Engineer: What surface does the binder cover?

Analyst: A mostly helical face of a BetI-type transcriptional repressor C-terminal domain-containing protein from Ktedonobacteria. Every structure and binding outcome here is computed, not measured.

Engineer: The target is MNSSPPPLSLSITYKQAQRLTHYIQIFRRFAWENIEPTAERNAELRALQALHGRIMSKMDQHNESITLSIMPDERLAMKMMISHVLGRYQVSAATRERTLAIADLTALKSFLDGN

The starting 94-residue minibinder is MSSLDDFLLDPDEDETEEEREARIDAWFRLELKMYRIQKKLGGNATEEELRAQVKAAIAEEYPDPELRAKVEEMVFGGITDEDFLDMQAVVAAQ

Predicted structure:
């Protein structure tokens, strides 16, 4: 019975997908510039780049809603991304973008933790 | 702290909220344009061809010279060349 968890299915709007690509790139740039280039770091960056590419592909082909299949290695990388990016927004200036980002990242964290 | 963090998160003191939203919206449009450039060119593009088309896309979305230069530095600094080539390989494998 205790097999690996299945990929998660995440359904989001086009605008939420746009913002998610933004959060991925913030963390990937941070990690590239600030974390030692170990095999572990590189694996996390590759997982997020694969997810980013799939999001971009779906945005290019679909205008209103997007369904993503989140792979197990992507879940781990996403949790690290969320931790960093949420922390950055929590200390940034109060803007509409900050409000949306905190809501997005908090909801995504709850989704990943609950599944 | 990454330069993309600074560009997207930290407001300019002289910038209105409307101007900030436009700057961020332009970034989203640019990302999609860069994806489409990489997809269209495939794995056969030289780095020179890719950079030229991406530079043109940046100029289209950021006509202000100061912002344009900042965005060019972010896109072409460090990680970006490797990411463009990796993304093309992923797209081509589809």
């Amino acid at each position: 019975m205790n097999s690996s968890p299945p990929p998660l299915s995440l359904s989001i709007t086009y605008k939420q997908a746009q913002r998610l690509t933004h959060y991925i790139q913030i963390f990937r740039r941070f990690a590239w510039e600030n974390i030692e280039p170990t095999a572990e770091r590189n694996a996390e960056l590759r997982a997020l780049q694969a997810l980013h590419g799939r999001i971009m592909s779906k945005m290019d082909q679909h205008n209103e809603s997007i369904t993503l299949s989140i792979m197990p290695d992507e879940r781990l990388a996403m949790k690290m991304m969320i931790s960093h990016v949420l922390g950055r927004y929590q200390v940034s200036a109060a803007t509409r973008e900050r409000t949306l980002a905190i809501a997005d990242l908090t909801a995504l964290k709850s989704f990943l933790d609950g599944n | 702290m990454s330069s993309l963090d600074d560009f997207l998160l930290d407001p300019d003191e002289d910038e209105t909220e409307e101007e900030r939203e436009a700057r961020i919206d332009a970034w989203f449009r640019l990302e999609l344009k860069m994806y489409r450039i990489q997809k269209k060119l495939g794995g056969n593009a030289t780095e020179e061809e890719l950079r030229a088309q991406v530079k043109a896309a940046i100029a289209e979305e950021y006509p202000d010279p100061e912002l344009r230069a900042k965005v060019e530095e972010m896109v072409f600094g460090g990680i970006t060349d490797e990411d463009f080539l990796d993304m093309q390989a992923v797209v081509a494998a589809q």

Would you expect D10Y with E31G to help it engage the target?

Analyst: No, predicted engagement seems unaffected. Binder loop position 10 loses its salt bridge to target R88, while E31 only grazed the target. Neither side chain looks essential, and the start remains the incumbent.

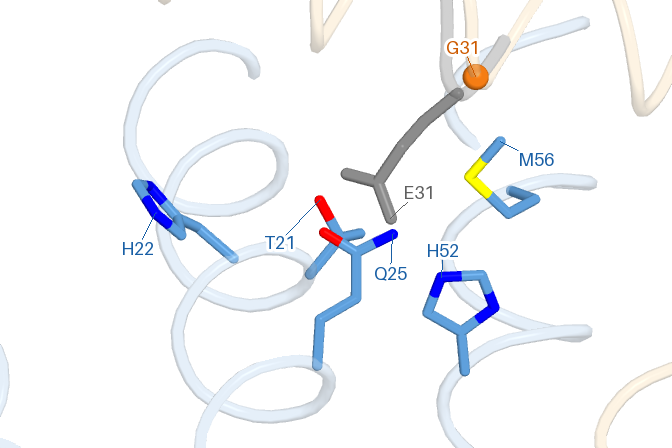
E31G near target Q25, H52 and M56, with old side chains gray, new ones orange and target residues blue. In every panel, a dashed line is a polar contact in that particular model; the description keeps to bonds found in a majority of the models.

Engineer: Would a design with D5E, E17D and V90I beat the incumbent?

Analyst: Most likely, yes, so it takes over. The longer E5 in binder helix 1 keeps its salt bridge to target R88 and reaches target I26. I90 gains contact with target Q49, while D17 has no stable partner. The credit can't be divided.

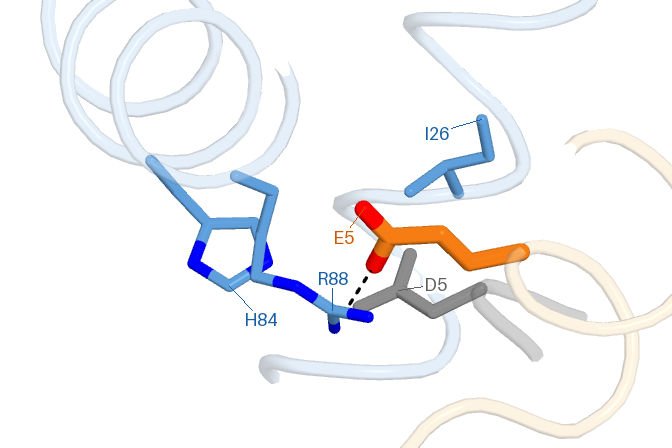
D5E beside target I26, H84 and R88.

Engineer: Tell me whether R20A, L32A and I79V leave predicted binding better or worse.

Analyst: Worse, by prediction. In binder helix 2, the alanines give up a salt bridge to target E97 and packing against target M56 and D60. In helix 4, V79 scarcely reaches target W32. Any of these shortenings could be responsible.

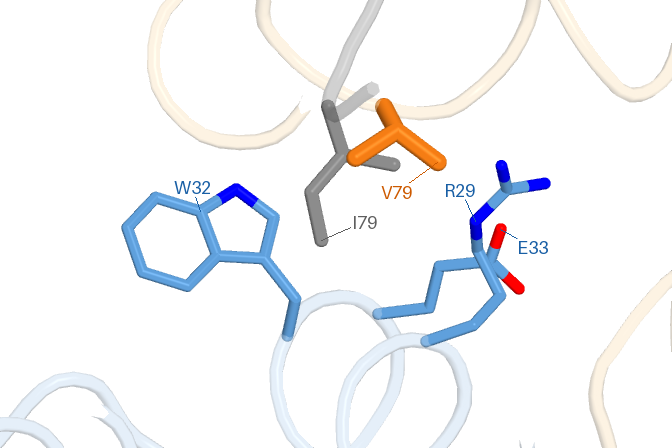
I79V near target R29, W32 and E33.

Engineer: Describe the consequence of L4K, L8F, L32R and M87L.

Analyst: Decline, as modelled. Binder K4 trades packing on target Q25 and R29 for a salt bridge to E33, and binder R32 pairs with target D60. F8 keeps the leucine's partners, and L87 adds target W32. These gains don't explain the drop.

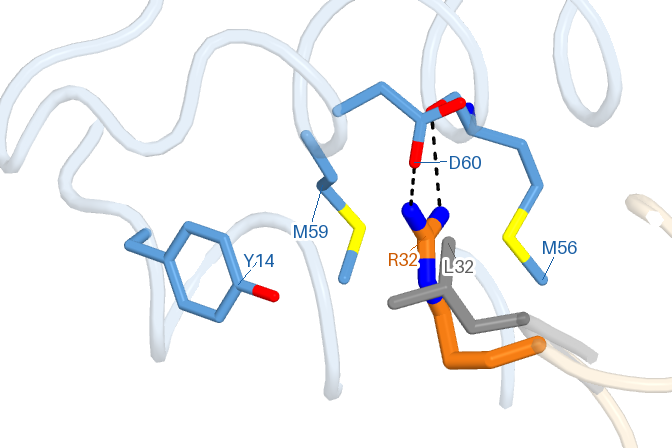
L32R beside target M56, M59 and D60.

Engineer: Is the F28A design predicted to bind weaker or stronger?

Analyst: Stronger, most likely, making it the incumbent. The binder's helix 2 phenylalanine touched target Y14, Q18 and M59; alanine keeps only Q18. However, binder W27 now meets target H22, so removing the ring may let its neighbors settle better.

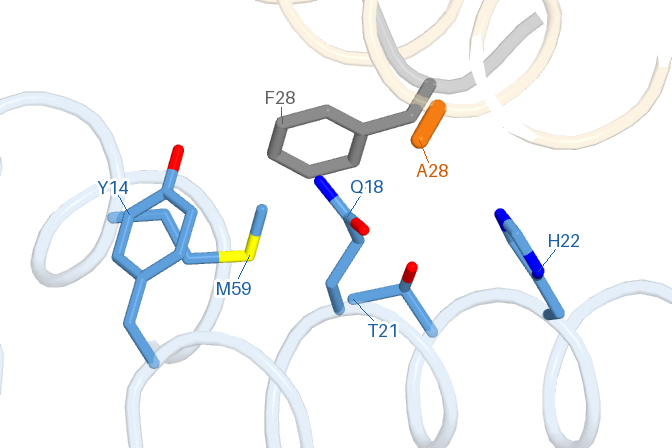
F28A near target Y14, Q18 and M59.

Engineer: Would you expect P11V, R20T and R36K to help?

Analyst: No, they should hinder engagement. Binder V11 loses proline's contact with target A93, and T20 cannot form a salt bridge with target E97. K36 still pairs with target D60 but drops the hydrogen bond to H62. Both setbacks involving R20 suggest its charge matters, though neither isolates it.

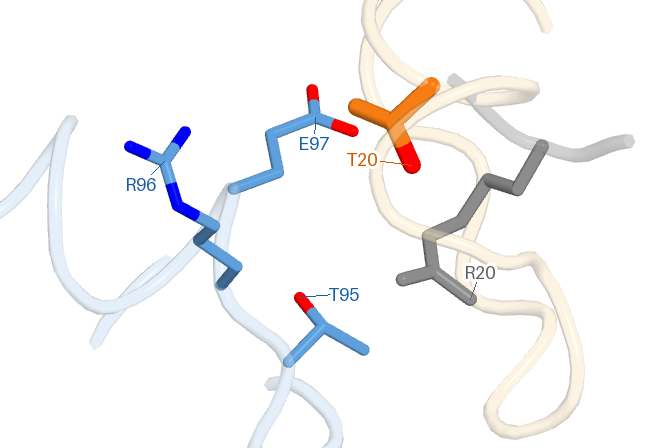
R20T near target T95, R96 and E97.

Engineer: Would L9H with D86T beat the incumbent?

Analyst: Probably not; they'd be even. Binder H9 keeps leucine's packing against target I26, R88 and Y89 and adds a hydrogen bond to S92. Binder T86 exchanges a salt bridge with target R46 for contact with Q49. Gains and losses may cancel.

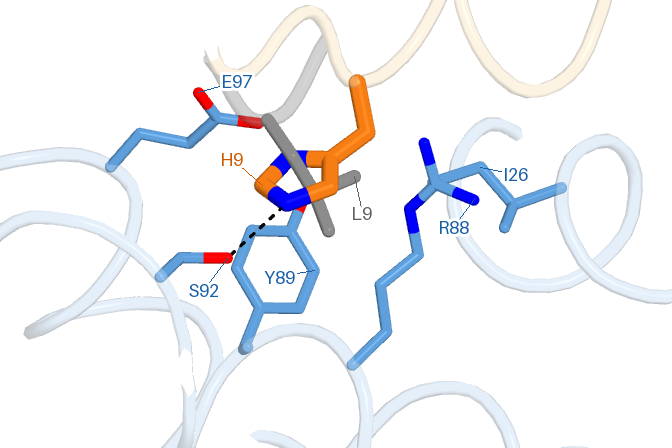
L9H among target I26, R88, Y89 and S92.

Engineer: Does E31Q alone leave modelled binding better or worse?

Analyst: Neither; predicted binding looks about equal. Binder E31 hydrogen-bonded to target T21, Q25 and H52, and glutamine keeps only the Q25 bond. The charge appears dispensable.

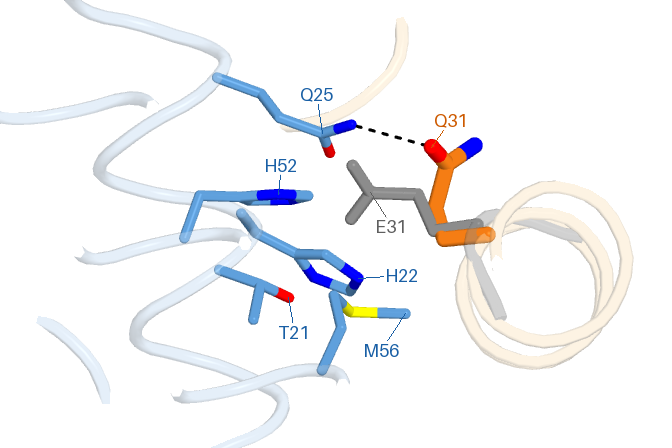
E31Q beside target T21, Q25 and H52.

Engineer: What follows from D10G, D25Q, G78S and E82Q?

Analyst: Improvement, in the prediction, so all four carry forward. Binder Q25, previously an aspartate without a partner, hydrogen-bonds to target Q18. G10 and S78 make no lasting contact, and Q82 lets go of target W32. The new bond may help, as may shedding three negative charges.

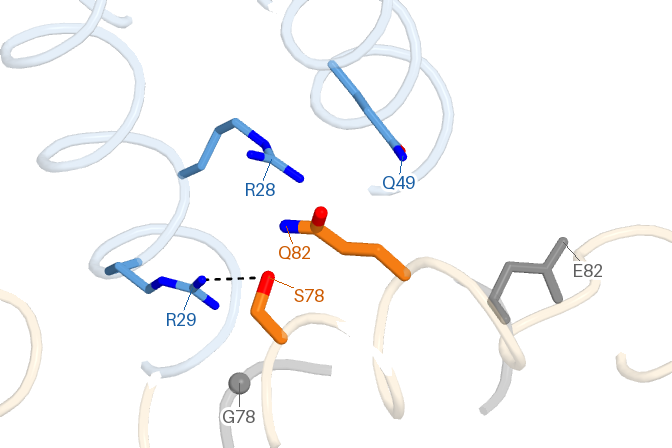
E82Q and G78S near target R28, R29 and Q49, with the old binder laid onto the new pose.

Engineer: Would a design with E5I and Y35D be expected to bind weaker or stronger?

Analyst: Far weaker, most likely, with no reliable placement on the target. Isoleucine cannot reproduce binder E5's bonds to target H84 and R88. Binder Y35 lay against target M56, S57 and D60, so aspartate would remove a broad ring and put like charges together. Either could be decisive.

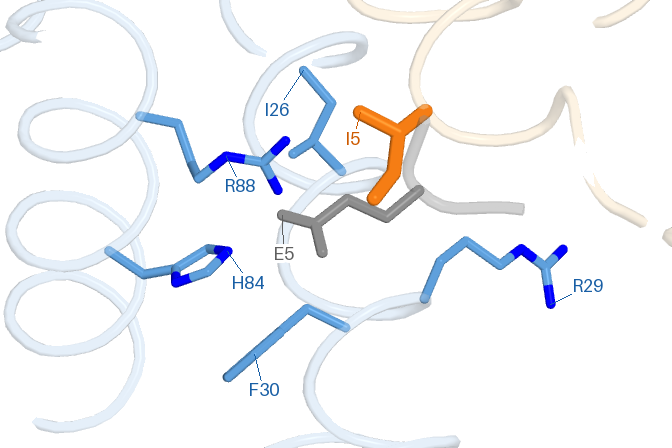
E5I near target I26, H84 and R88, laid onto the earlier design's pose.

Engineer: Would you expect A28V, E31D and D81N to help?

Analyst: No, modelled engagement seems unaffected. Binder V28 touches target Q18 as alanine did, and D31 preserves the hydrogen bonds to target Q25 and H52. Position 81 has no stable contact either way. The incumbent stays.

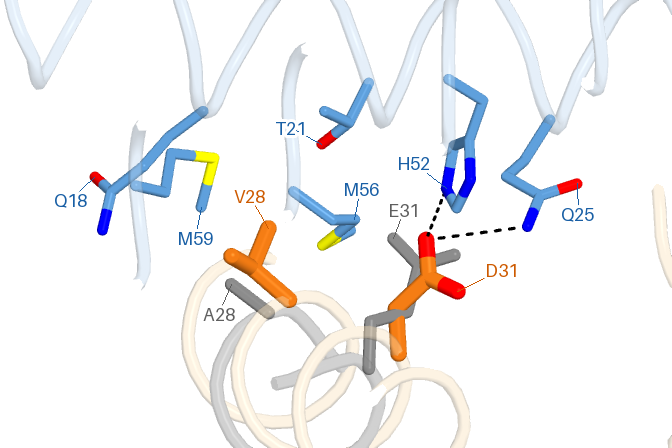
E31D and A28V near target Q18, Q25 and H52.

Engineer: Would S78D with D83A beat the incumbent?

Analyst: Most likely, yes, and it replaces it. In binder helix 4, the previously idle position 78 forms salt bridges with target R28 and R29, while A83 sacrifices only a glancing contact with target Q49. Binder D81 also pairs with R29, and F84 meets target W32. The acid seems better placed at 78, though the mutations come together.

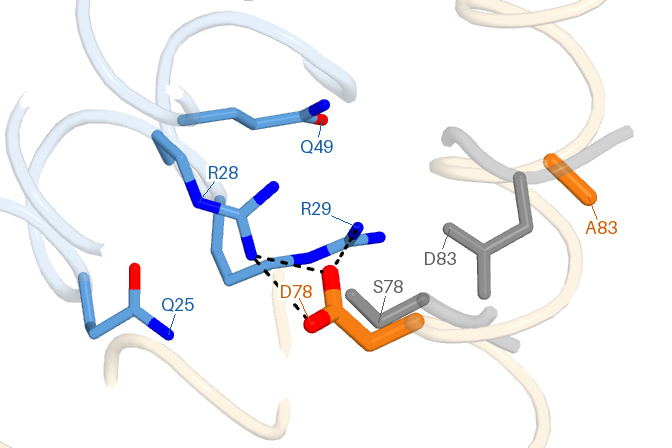
S78D and D83A near target R28, R29 and Q49.

Engineer: Do L8T, L9E, I24L and Q25S leave computed binding better or worse?

Analyst: Much worse, by prediction; no dependable pose emerges. The binder's helix 1 leucines covered target H22, I26 and Y89, a surface that polar replacements probably suit poorly. Binder I24's packing on target H22 and E97 and binder Q25's bond to target Q18 are also at stake.

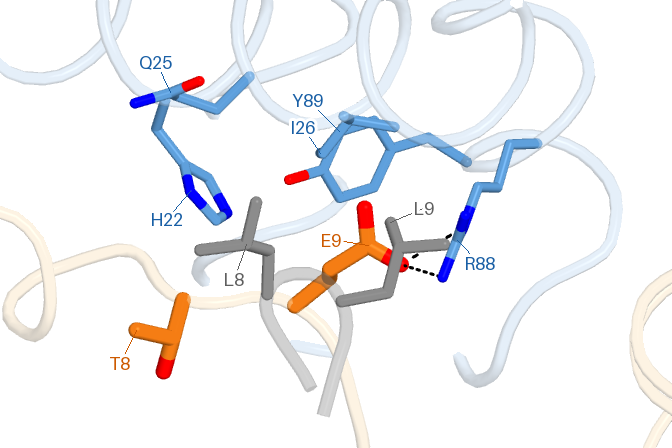
L9E and L8T near target H22, I26 and Y89.

Engineer: A verdict on D12A, E31Q, D81W and Q88L?

Analyst: Decline, and a large predicted one. Binder position 12 loses its hydrogen bond to target A93's backbone, 81 its bonds to target R29 and W32, and 88 its bond to target N42. Q31 again bonds only to target Q25, which was harmless earlier, so the others are likelier causes.

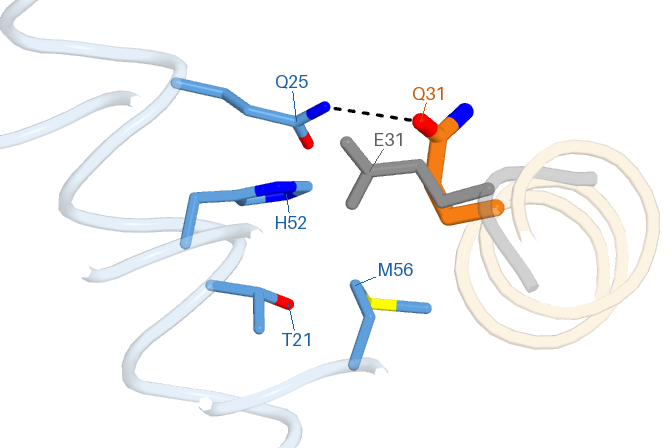
E31Q near target Q25, H52 and M56.

Engineer: Is a design with L8F, D12Y, F84L and D86Q predicted to bind weaker or stronger?

Analyst: Probably neither; roughly equal. Binder F8 still covers target H22 and I26, L84 still meets target W32, and position 86 had little contact to lose. Y12 abandons target S92 and A93 without a net cost, which points toward positions 81 and 88 in the previous design.

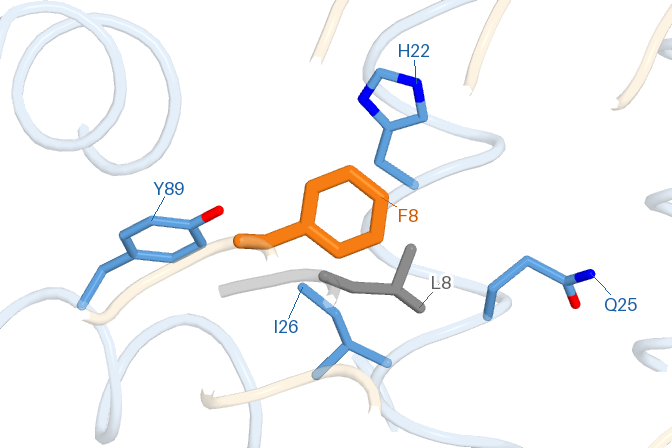
L8F beside target H22, Q25 and I26.

Engineer: Would you expect L85A to help?

Analyst: No, it should hinder engagement severely. This helix 4 leucine nestled among target W32, N42, L45 and R46, and alanine holds none of them. Binder D78's salt bridges vanish too, suggesting that the leucine anchors this stretch.

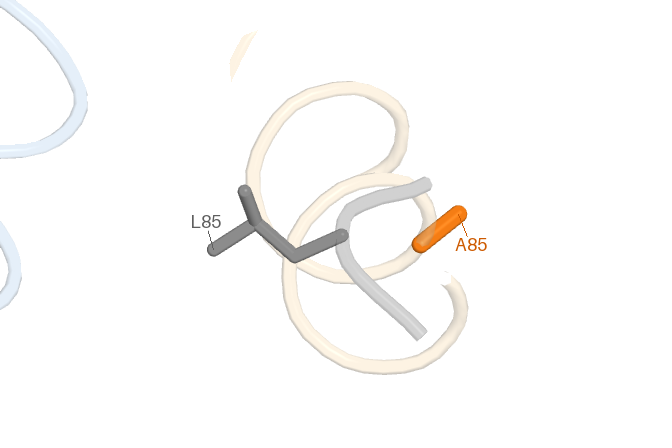
L85A, with the old binder laid onto the new pose and no target residue close enough to draw.

Engineer: Would S2A, R36Y and Q88I beat the incumbent?

Analyst: Probably not; it would fall far short, with no credible pose. Binder S2 touched target R29 and E33, R36 bonded to target D60 and H62, and Q88 to target N42. Tyrosine lacks the charge and isoleucine the amide for those interactions, but no single culprit is established.

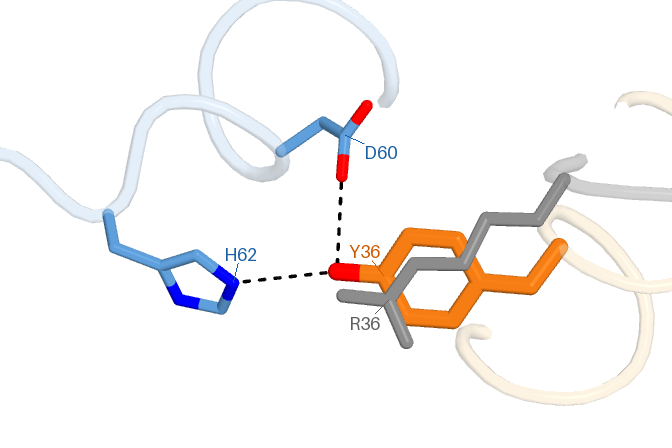
R36Y beside target D60 and H62.

Engineer: Which design is best overall?

Analyst: The one carrying D5E, D10G, E17D, D25Q, F28A, G78D, E82Q, D83A and V90I, predicted to bind far better than the start, with a confidently modelled interface.

Its sequence is MSSLEDFLLGPDEDETDEEREARIQAWARLELKMYRIQKKLGGNATEEELRAQVKAAIAEEYPDPELRAKVEEMVFGDITDQAFLDMQAIVAAQ

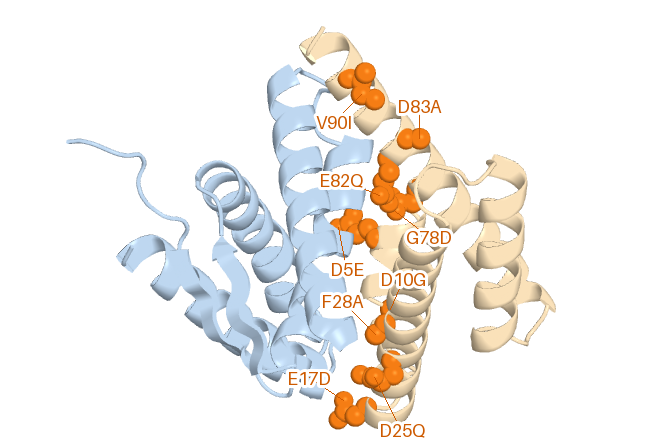
The final complex, target pale blue and binder pale orange, with side chains that differ from the start as orange spheres.

Engineer: What does this target want from a binder?

Analyst: The predictions most clearly favor leucine at binder 85, beside target W32 and L45, and something smaller than phenylalanine at binder 28. Evidence from combined mutations also favors packing side chains at binder 8 and 9 over target I26, and tyrosine at 35 against target M56.

Around these, they favor complementary charges: binder E5 for target R88, D78 and D81 for target R28 and R29, and R20 and R36 for target E97 and D60. Glutamines at binder 25 and 88 supply hydrogen bonds, while binder 31 is tolerant. Avoid trimming L85, putting acids at 9 or 35, or stripping several polar contacts at once, and don't assume that extra salt bridges improve predicted binding.